Client: A tryptophan sits on a strand in the middle of this site, on an anti-sigma factor antagonist from Streptomyces.

The target sequence is: MCADVSGFGLWDRAVEATTVLELFGEIDIEAQLVLGPAVQRIIDREAPEVVVDLRPVTFMDAGGLRLLGEVQDGVAARGGTLRLVRGTRGVMRLFRLTGLDSAFVVLDRLPPTLADGDHELALPGGP

The starting minibinder, 87 residues long, is: DTFIFKQGPTLVEIRDISDDTIEVDIYVDGVLRKTANIPVSELDPNRPTTVEADVDDKGRRLRAELYAVKGKDGRPYVYEVRLVPLN

The predicted pose of the binder on its target:
């Protein structure tokens, strides 16, 4: 991993009727602006049931929460549901401090039927 | 399947365009600098796949080193991208 400049990204895959969207790195306002269009395309064209995996996220702020709101809005527009896999303590503290801990359905782990251990990203704080 | 990684001014997008091929696009400062199509059969867990691109019009270049594996289902999985200046 490059040490001098923070990065971020996403990785999506379809598993049956579910889209798994993994976010990684520092998910802030820049990430919202850069990833937003791709997230919209993914939600519009893939399975309407969406799980966002927050485990590889190393930092999140209000920009990241706005990105998740965009995901939720897009999923709802397609009649689907959004679930989040619980991230780090720091990320989840942000949800509590902003009063958003009840705004999303949060899972303690990625359901085994959606997991593929051969392709998980190797990031600090990841699974 | 889509993988996006951004670090500094550089964004790398990798998409499955078929079961056998991935497309790698490299943007620098929002400008598309390189598109490469890579056969999935060329992905090797023991060495990165490389794609080179211009950073700007002044002759600066970079190499993207893609660390990827072919999963049991035959699909490519990218787990790391490193960006290396060439000059």
């Amino acid at each position: 991993m490059c040490a001098d400049v923070s990065g971020f990204g996403l990785w999506d895959r379809a598993v049956e009727a579910t889209t798994v969207l993994e976010l990684f790195g520092e998910i802030d306002i820049e990430a919202q602006l850069v990833l937003g269009p791709a997230v919209q395309r993914i939600i519009d064209r893939e399975a309407p049931e969406v799980v966002v995996d927050l485990r590889p996220v190393t930092f999140m702020d209000a920009g990241g929460l706005r990105l998740l709101g965009e995901v939720q809005d897009g999923v709802a527009a397609r009649g689907g549901t959004l679930r989040l896999v619980r991230g780090t303590r720091g990320v989840m503290r942000l949800f509590r401090l902003t009063g958003l801990d009840s705004a999303f359905v949060v899972l303690d782990r990625l359901p085994p039927t959606l997991a593929d251990g051969d392709h998980e990203l190797a990031l600090p704080g990841g699974p | 399947d889509t993988f996006i990684f951004k670090q500094g001014p550089t964004l790398v997008e990798i998409r499955d365009i078929s079961d056998d091929t991935i497309e790698v696009d490299i943007y620098v400062d929002g400008v598309l600098r390189k598109t490469a199509n890579i056969p999935v059969s060329e992905l090797d867990p023991n060495r990165p796949t490389t794609v080179e691109a211009d950073v700007d019009d002044k002759g600066r270049r970079l190499r993207a080193e893609l660390y990827a594996v072919k999963g049991k289902d035959g699909r490519p999985y990218v787990y790391e991208v490193r960006l290396v200046p060439l000059n």

How do they meet?

Consultant: That tryptophan, target W11, touches binder F3 and Y77. The binder's first strand pairs with the target's, with backbone hydrogen bonds from binder T2, I4 and K6 to target D12, L10 and F8. All structures here are computed, and every effect comes from comparing predicted interfaces, not from measurement. Each trial alters the best design so far, the template.

Client: What does I4L do?

Consultant: Binder I4 rests against target L10 and L35. With leucine, predicted affinity is about the same, and the template stays. The contacts and backbone pairing persist, so this greasy patch seems to accept either isomer.

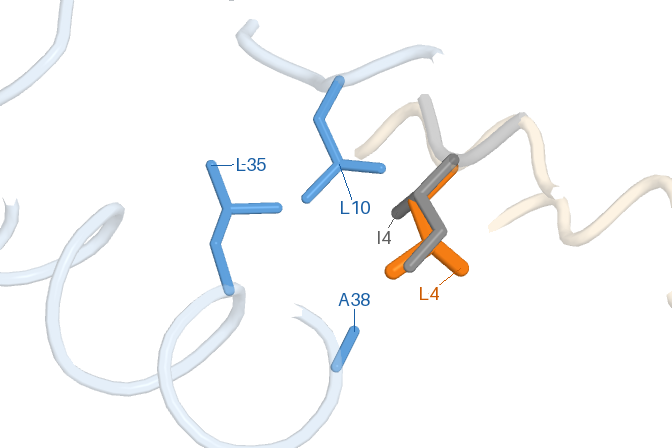
Binder I4L beside target L10, L35 and A38, with the old side chain gray, the new one orange and target residues blue. These views use one predicted model apiece and draw its polar contacts as dashes; some don't hold up in repeat predictions, and the text doesn't count them.

Client: And G8D with E80Q?

Consultant: Binder G8, in a loop, grazes target V5 and E30, while E80, on strand 7, has no lasting contact. The pair is predicted to diminish binding sharply and is dropped. The aspartate puts negative charge near target E30. Repulsion or lost glycine flexibility could be responsible, though neither replacement is isolated.

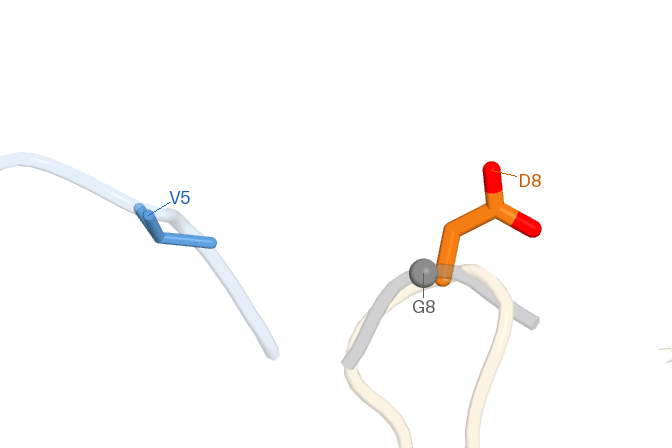
Binder G8D, shown with target V5.

Client: What about G8Y alone?

Consultant: This replaces the same glycine near target V5 and E30. It is a much poorer predicted binder, so glycine stays. The variant cannot be placed reliably on the target, leaving no contacts to interpret. Both trials would fit a loop that needs glycine's small size or backbone freedom.

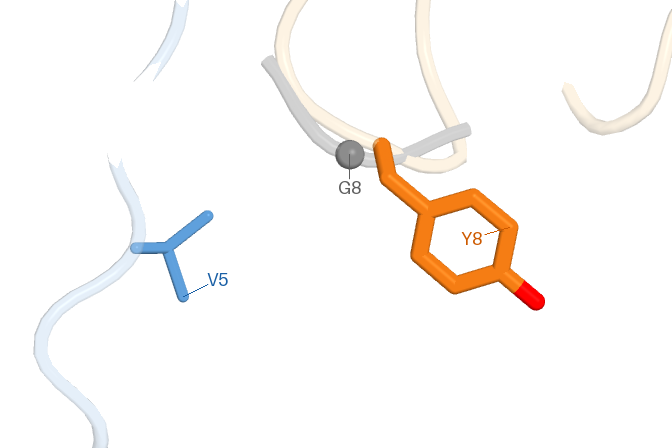
Binder G8Y, shown with target V5.

Client: How do P76V and E80K fare?

Consultant: On binder strand 7, P76 only brushes target W11, and E80 has no steady partner. Predicted affinity hardly moves, and neither is kept. The binder shifts, but valine remains marginal and lysine finds no partner, suggesting that both positions are peripheral.

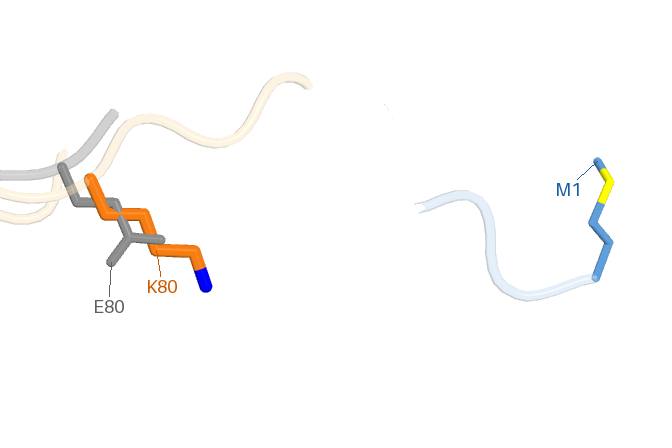
Binder E80K, shown with target M1.

Client: What happens with I4V and V69K?

Consultant: Binder I4 touches target L10 and L35, while V69, on strand 6, makes no regular contact. Together the replacements are expected to enhance affinity, and this becomes the template. V4 keeps isoleucine's contacts and K69 meets target H119. The binder repositions, with its K72 reaching target G117 and hydrogen bonding to the A115 backbone. Engaging that target loop may help, but neither replacement can take sole credit.

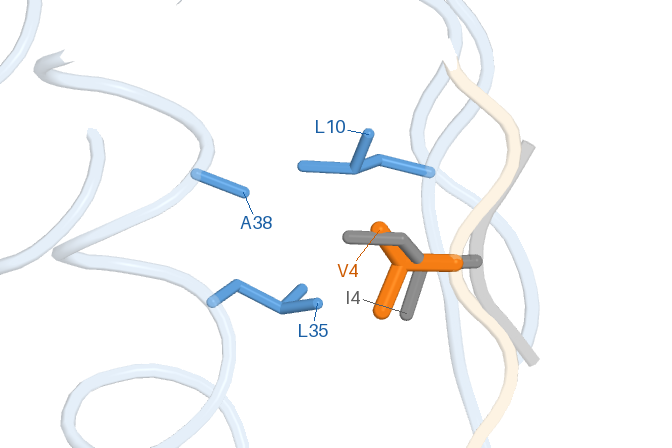
Binder I4V beside target L10, L35 and A38.

Client: And V4A with Y79L?

Consultant: Binder V4 lies against target L10 and L35, and Y79, on strand 7, has no stable contact. This variant is predicted to bind far more weakly and is set aside. Alanine keeps the backbone pairing but loses target L35, and leucine just skims target A122. The pose changes, and binder K72 loses target A115 and G117. Alanine is probably too short for the hydrophobic patch, although Y79L may contribute.

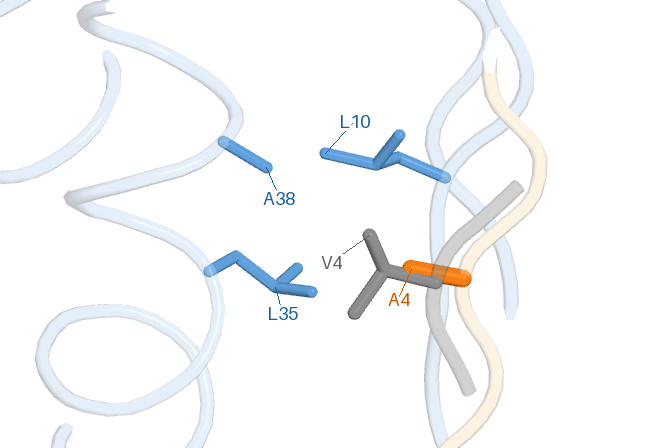
Binder V4A beside target L10, L35 and A38.

Client: What of L11V with K72H?

Consultant: Binder L11, on strand 2, touches target V34. K72, in a binder loop, hydrogen bonds to the target's A115 backbone and lies along D116 and G117. Predicted affinity is lower, so the template stands. Valine still meets target V34, but histidine retains only D116. It may lack lysine's reach, though the two effects are not separated.

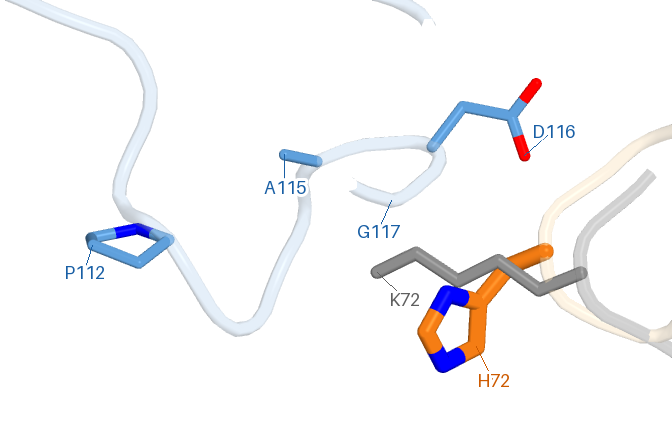
Binder K72H with target P112, A115, D116 and G117.

Client: What does Y79K do?

Consultant: Binder Y79 has no steady hold on the target in this template. Lysine is predicted to boost binding and is carried forward. It lies against target W11 and forms salt bridges with target E22 and E120, although binder K72 loses G117. Lysine plausibly suits this spot because its hydrocarbon stem can cover the ring while its charged tip reaches the acids.

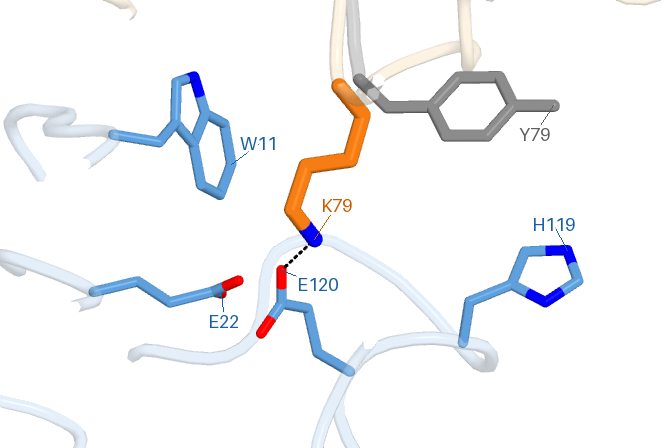
Binder Y79K with target W11, E22, H119 and E120.

Client: And R15D?

Consultant: Binder R15, on strand 2, makes no sustained target contact. Expected affinity is essentially unchanged, so arginine stays. Aspartate finds no partner either, which probably explains why reversing the charge matters so little.

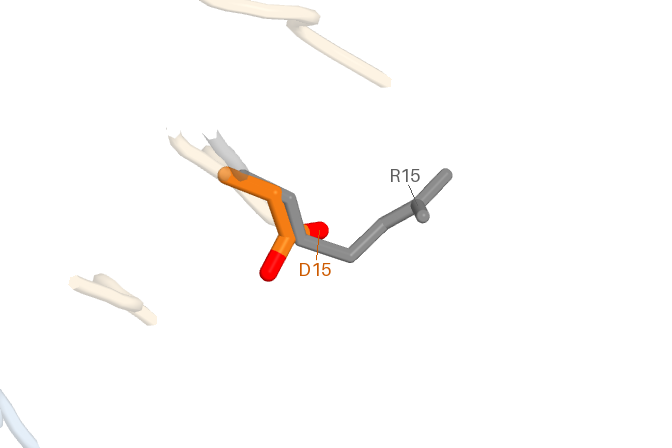
Binder R15D, with no target residue near enough to draw.

Client: How about D1M with K69V?

Consultant: Binder D1 touches target R13 but sits near the like charge of D12. Binder K69 by now only grazes target H119 and E120. The result is a better predicted binder and the new template. Methionine lightly brushes target D12 and R45, and the restored V69 meets W11. Binder T2 gains target I42, while Y77 gains R13 and a hydrogen bond to the A14 backbone. Relief of repulsion and better cover for W11 are both plausible causes.

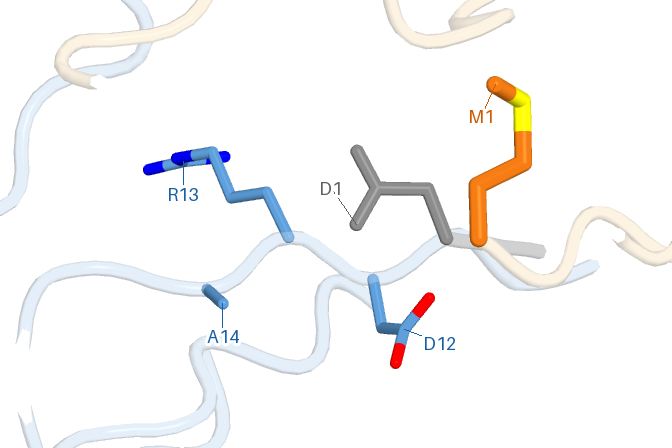
Binder D1M beside target D12, R13 and A14.

Client: What follows from Y77D?

Consultant: Binder Y77, on strand 7, spans target W11, D12 and R13 and bonds to the A14 backbone. Aspartate is expected to reduce affinity greatly and is not kept. It touches only W11, the binder shifts, and binder V69 and K79 both lose that tryptophan. The large aromatic side chain appears to support this whole cluster.

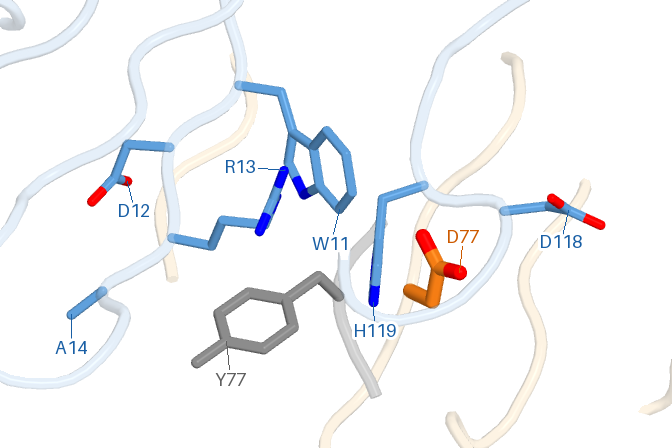
Binder Y77D among target W11, D12, R13, A14, D118 and H119.

Client: And T2V?

Consultant: Binder T2 pairs with target D12, touches I42 and hydrogen bonds to R45. The variant is predicted to bind about as tightly, leaving the template unchanged. Valine, similar in shape but without a hydroxyl, loses the R45 bond and keeps the rest, so that bond looks dispensable.

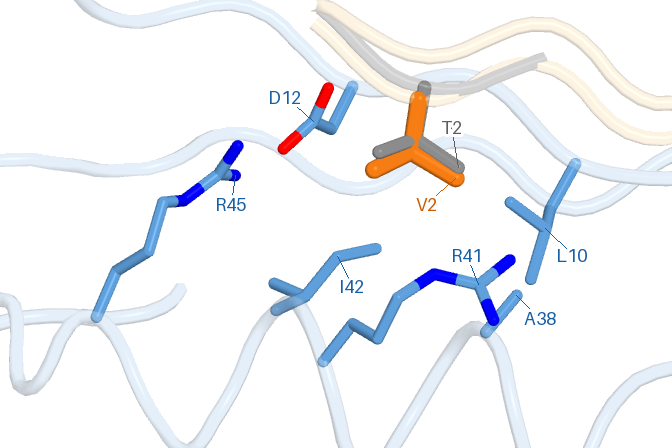
Binder T2V with target L10, D12, A38, R41, I42 and R45.

Client: What about K6E with Y77F?

Consultant: Binder K6 lies against target F8 and V34 and forms a salt bridge with E30, while Y77 contacts target W11 through A14. Predicted affinity is much lower, and both replacements are dropped. Glutamate keeps the pairing with F8 but loses V34 and faces E30 with a like charge. Phenylalanine holds only W11, which binder V69 loses. Charge repulsion, the missing hydroxyl or both could explain it.

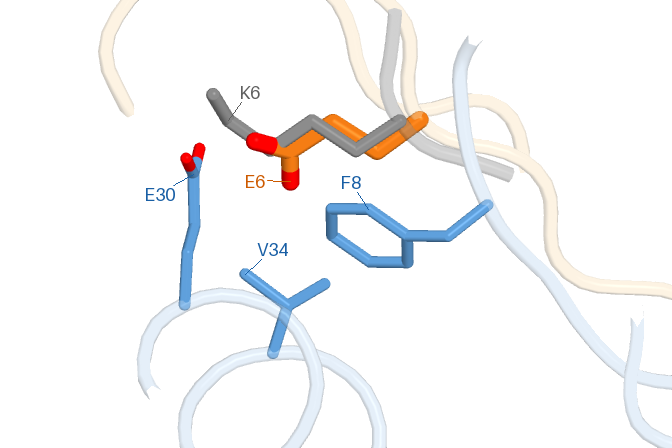
Binder K6E beside target F8, E30 and V34.

Client: How does P85Y fare?

Consultant: Binder P85, near the chain's end, has no regular target partner. Predicted binding stays level, and proline remains. Tyrosine makes no lasting contact either, so its ring presumably has nothing to engage.

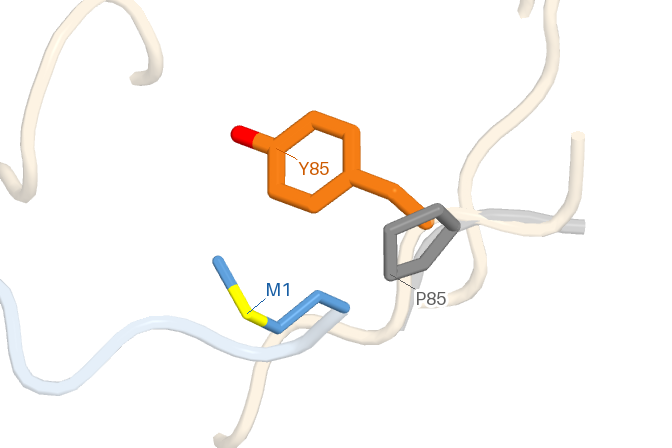
Binder P85Y, shown with target M1.

Client: And L83F?

Consultant: Binder L83, on strand 7, lacks a steady target contact. The variant is neither a better nor a poorer predicted binder, and the template holds. Phenylalanine also stays out of the interface. Binder L11 picks up target V34, apparently to little effect.

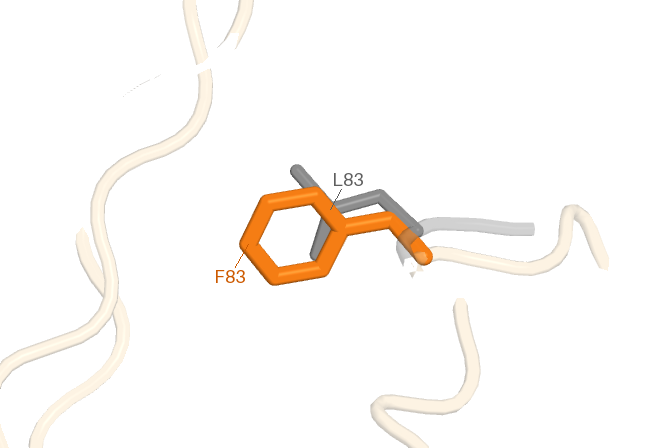
Binder L83F, with no target residue within drawing range.

Client: What do V69E and K79N do?

Consultant: Binder V69 and K79 both touch target W11, and K79 now forms its salt bridge with target D116. The pair is predicted to diminish binding greatly and is discarded. Neither new side chain holds a contact, the binder moves, and its Y77 loses the bond to target A14. These polar groups probably cover tryptophan poorly, and glutamate may be unwelcome near the acidic target loop, but their shares are unknown.

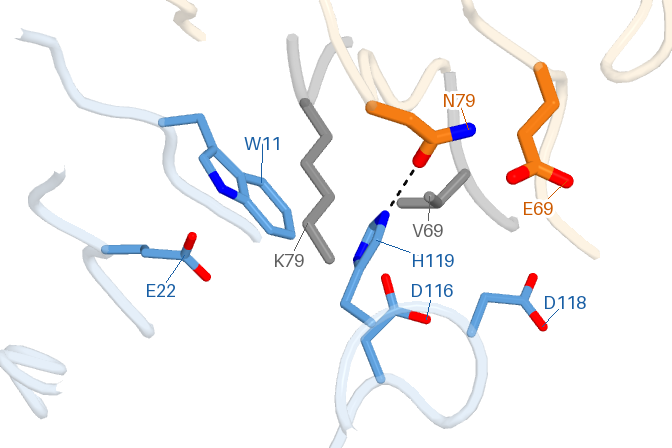
Binder K79N and V69E with target W11, E22, D116, D118 and H119.

Client: What about V4I with K72D?

Consultant: Binder V4 contacts target L10 and L35, and K72 rests on target A115. This design is predicted to bind more weakly, so neither is adopted. Isoleucine adds target A38, aspartate merely grazes target V15, and binder Y77 loses its A14 bond. Both trials that replace K72 lower predicted affinity, hinting that lysine suits the acidic loop, though each includes another replacement.

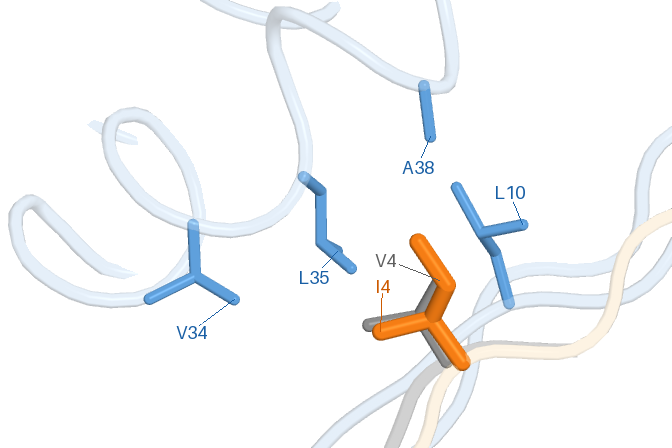
Binder V4I beside target L10, V34, L35 and A38.

Client: And K79Y?

Consultant: Binder K79 touches target W11 and pairs with D116. Restoring tyrosine leaves predicted affinity about the same, so lysine stays. Tyrosine now meets target W11 and H119, while binder Y77 loses its A14 bond. In the earlier template Y79 had no steady contact, so lysine's advantage seems to depend on whether tyrosine can reach the tryptophan.

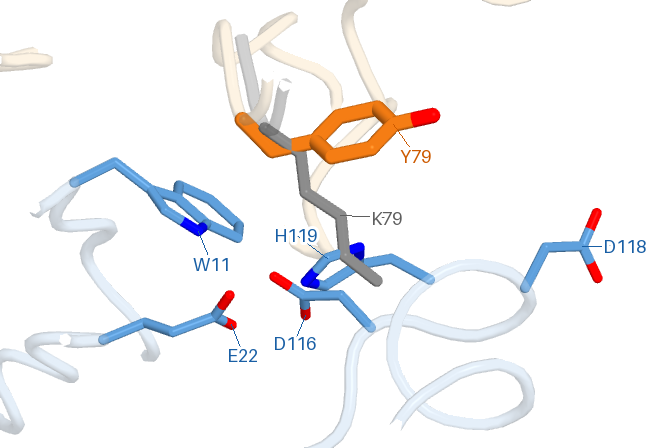
Binder K79Y with target W11, E22, D116, D118 and H119.

Client: Which design is best overall?

Consultant: The one carrying D1M, I4V and Y79K, with position 69 back at valine. It is predicted to bind far more tightly than the start, and its interface is modelled with confidence.

Its sequence is: MTFVFKQGPTLVEIRDISDDTIEVDIYVDGVLRKTANIPVSELDPNRPTTVEADVDDKGRRLRAELYAVKGKDGRPYVKEVRLVPLN

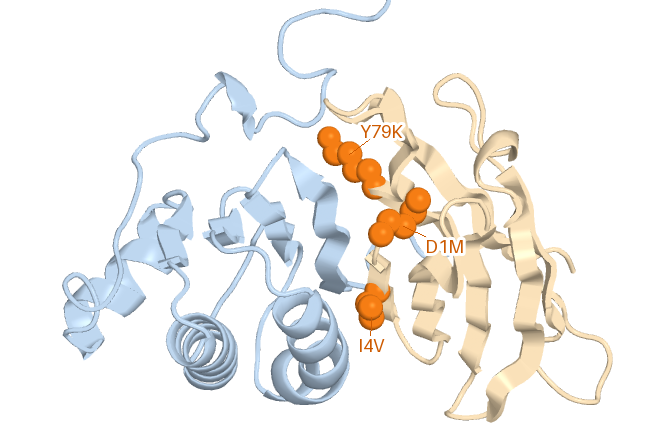
The whole final complex, with the target pale blue, the binder pale orange and side chains that differ from the start as orange spheres.

Client: What does this target want from a binder?

Consultant: The predictions favor a strand whose positions 2, 4 and 6 pair with target D12, L10 and F8. Binder position 2 takes threonine or valine, position 4 an aliphatic side chain large enough to reach target L35, and position 6 a lysine facing target E30. Binder F3 and F5 cover target F24, though neither is varied.

They also favor surrounding target W11, with tyrosine at binder position 77, valine at 69 in the final setting, and lysine or tyrosine at 79. Lysine at 72 and an uncharged side chain at 1 look helpful, although, as for 6 and 69, the evidence comes only from paired replacements.

They argue against replacing binder G8, shrinking position 4 to alanine, putting short polar side chains at 77 or 79, and bringing acids near target E30 or the loop around D116. Replacements at binder positions 15, 83 and 85, outside the interface, leave predicted affinity much as it is.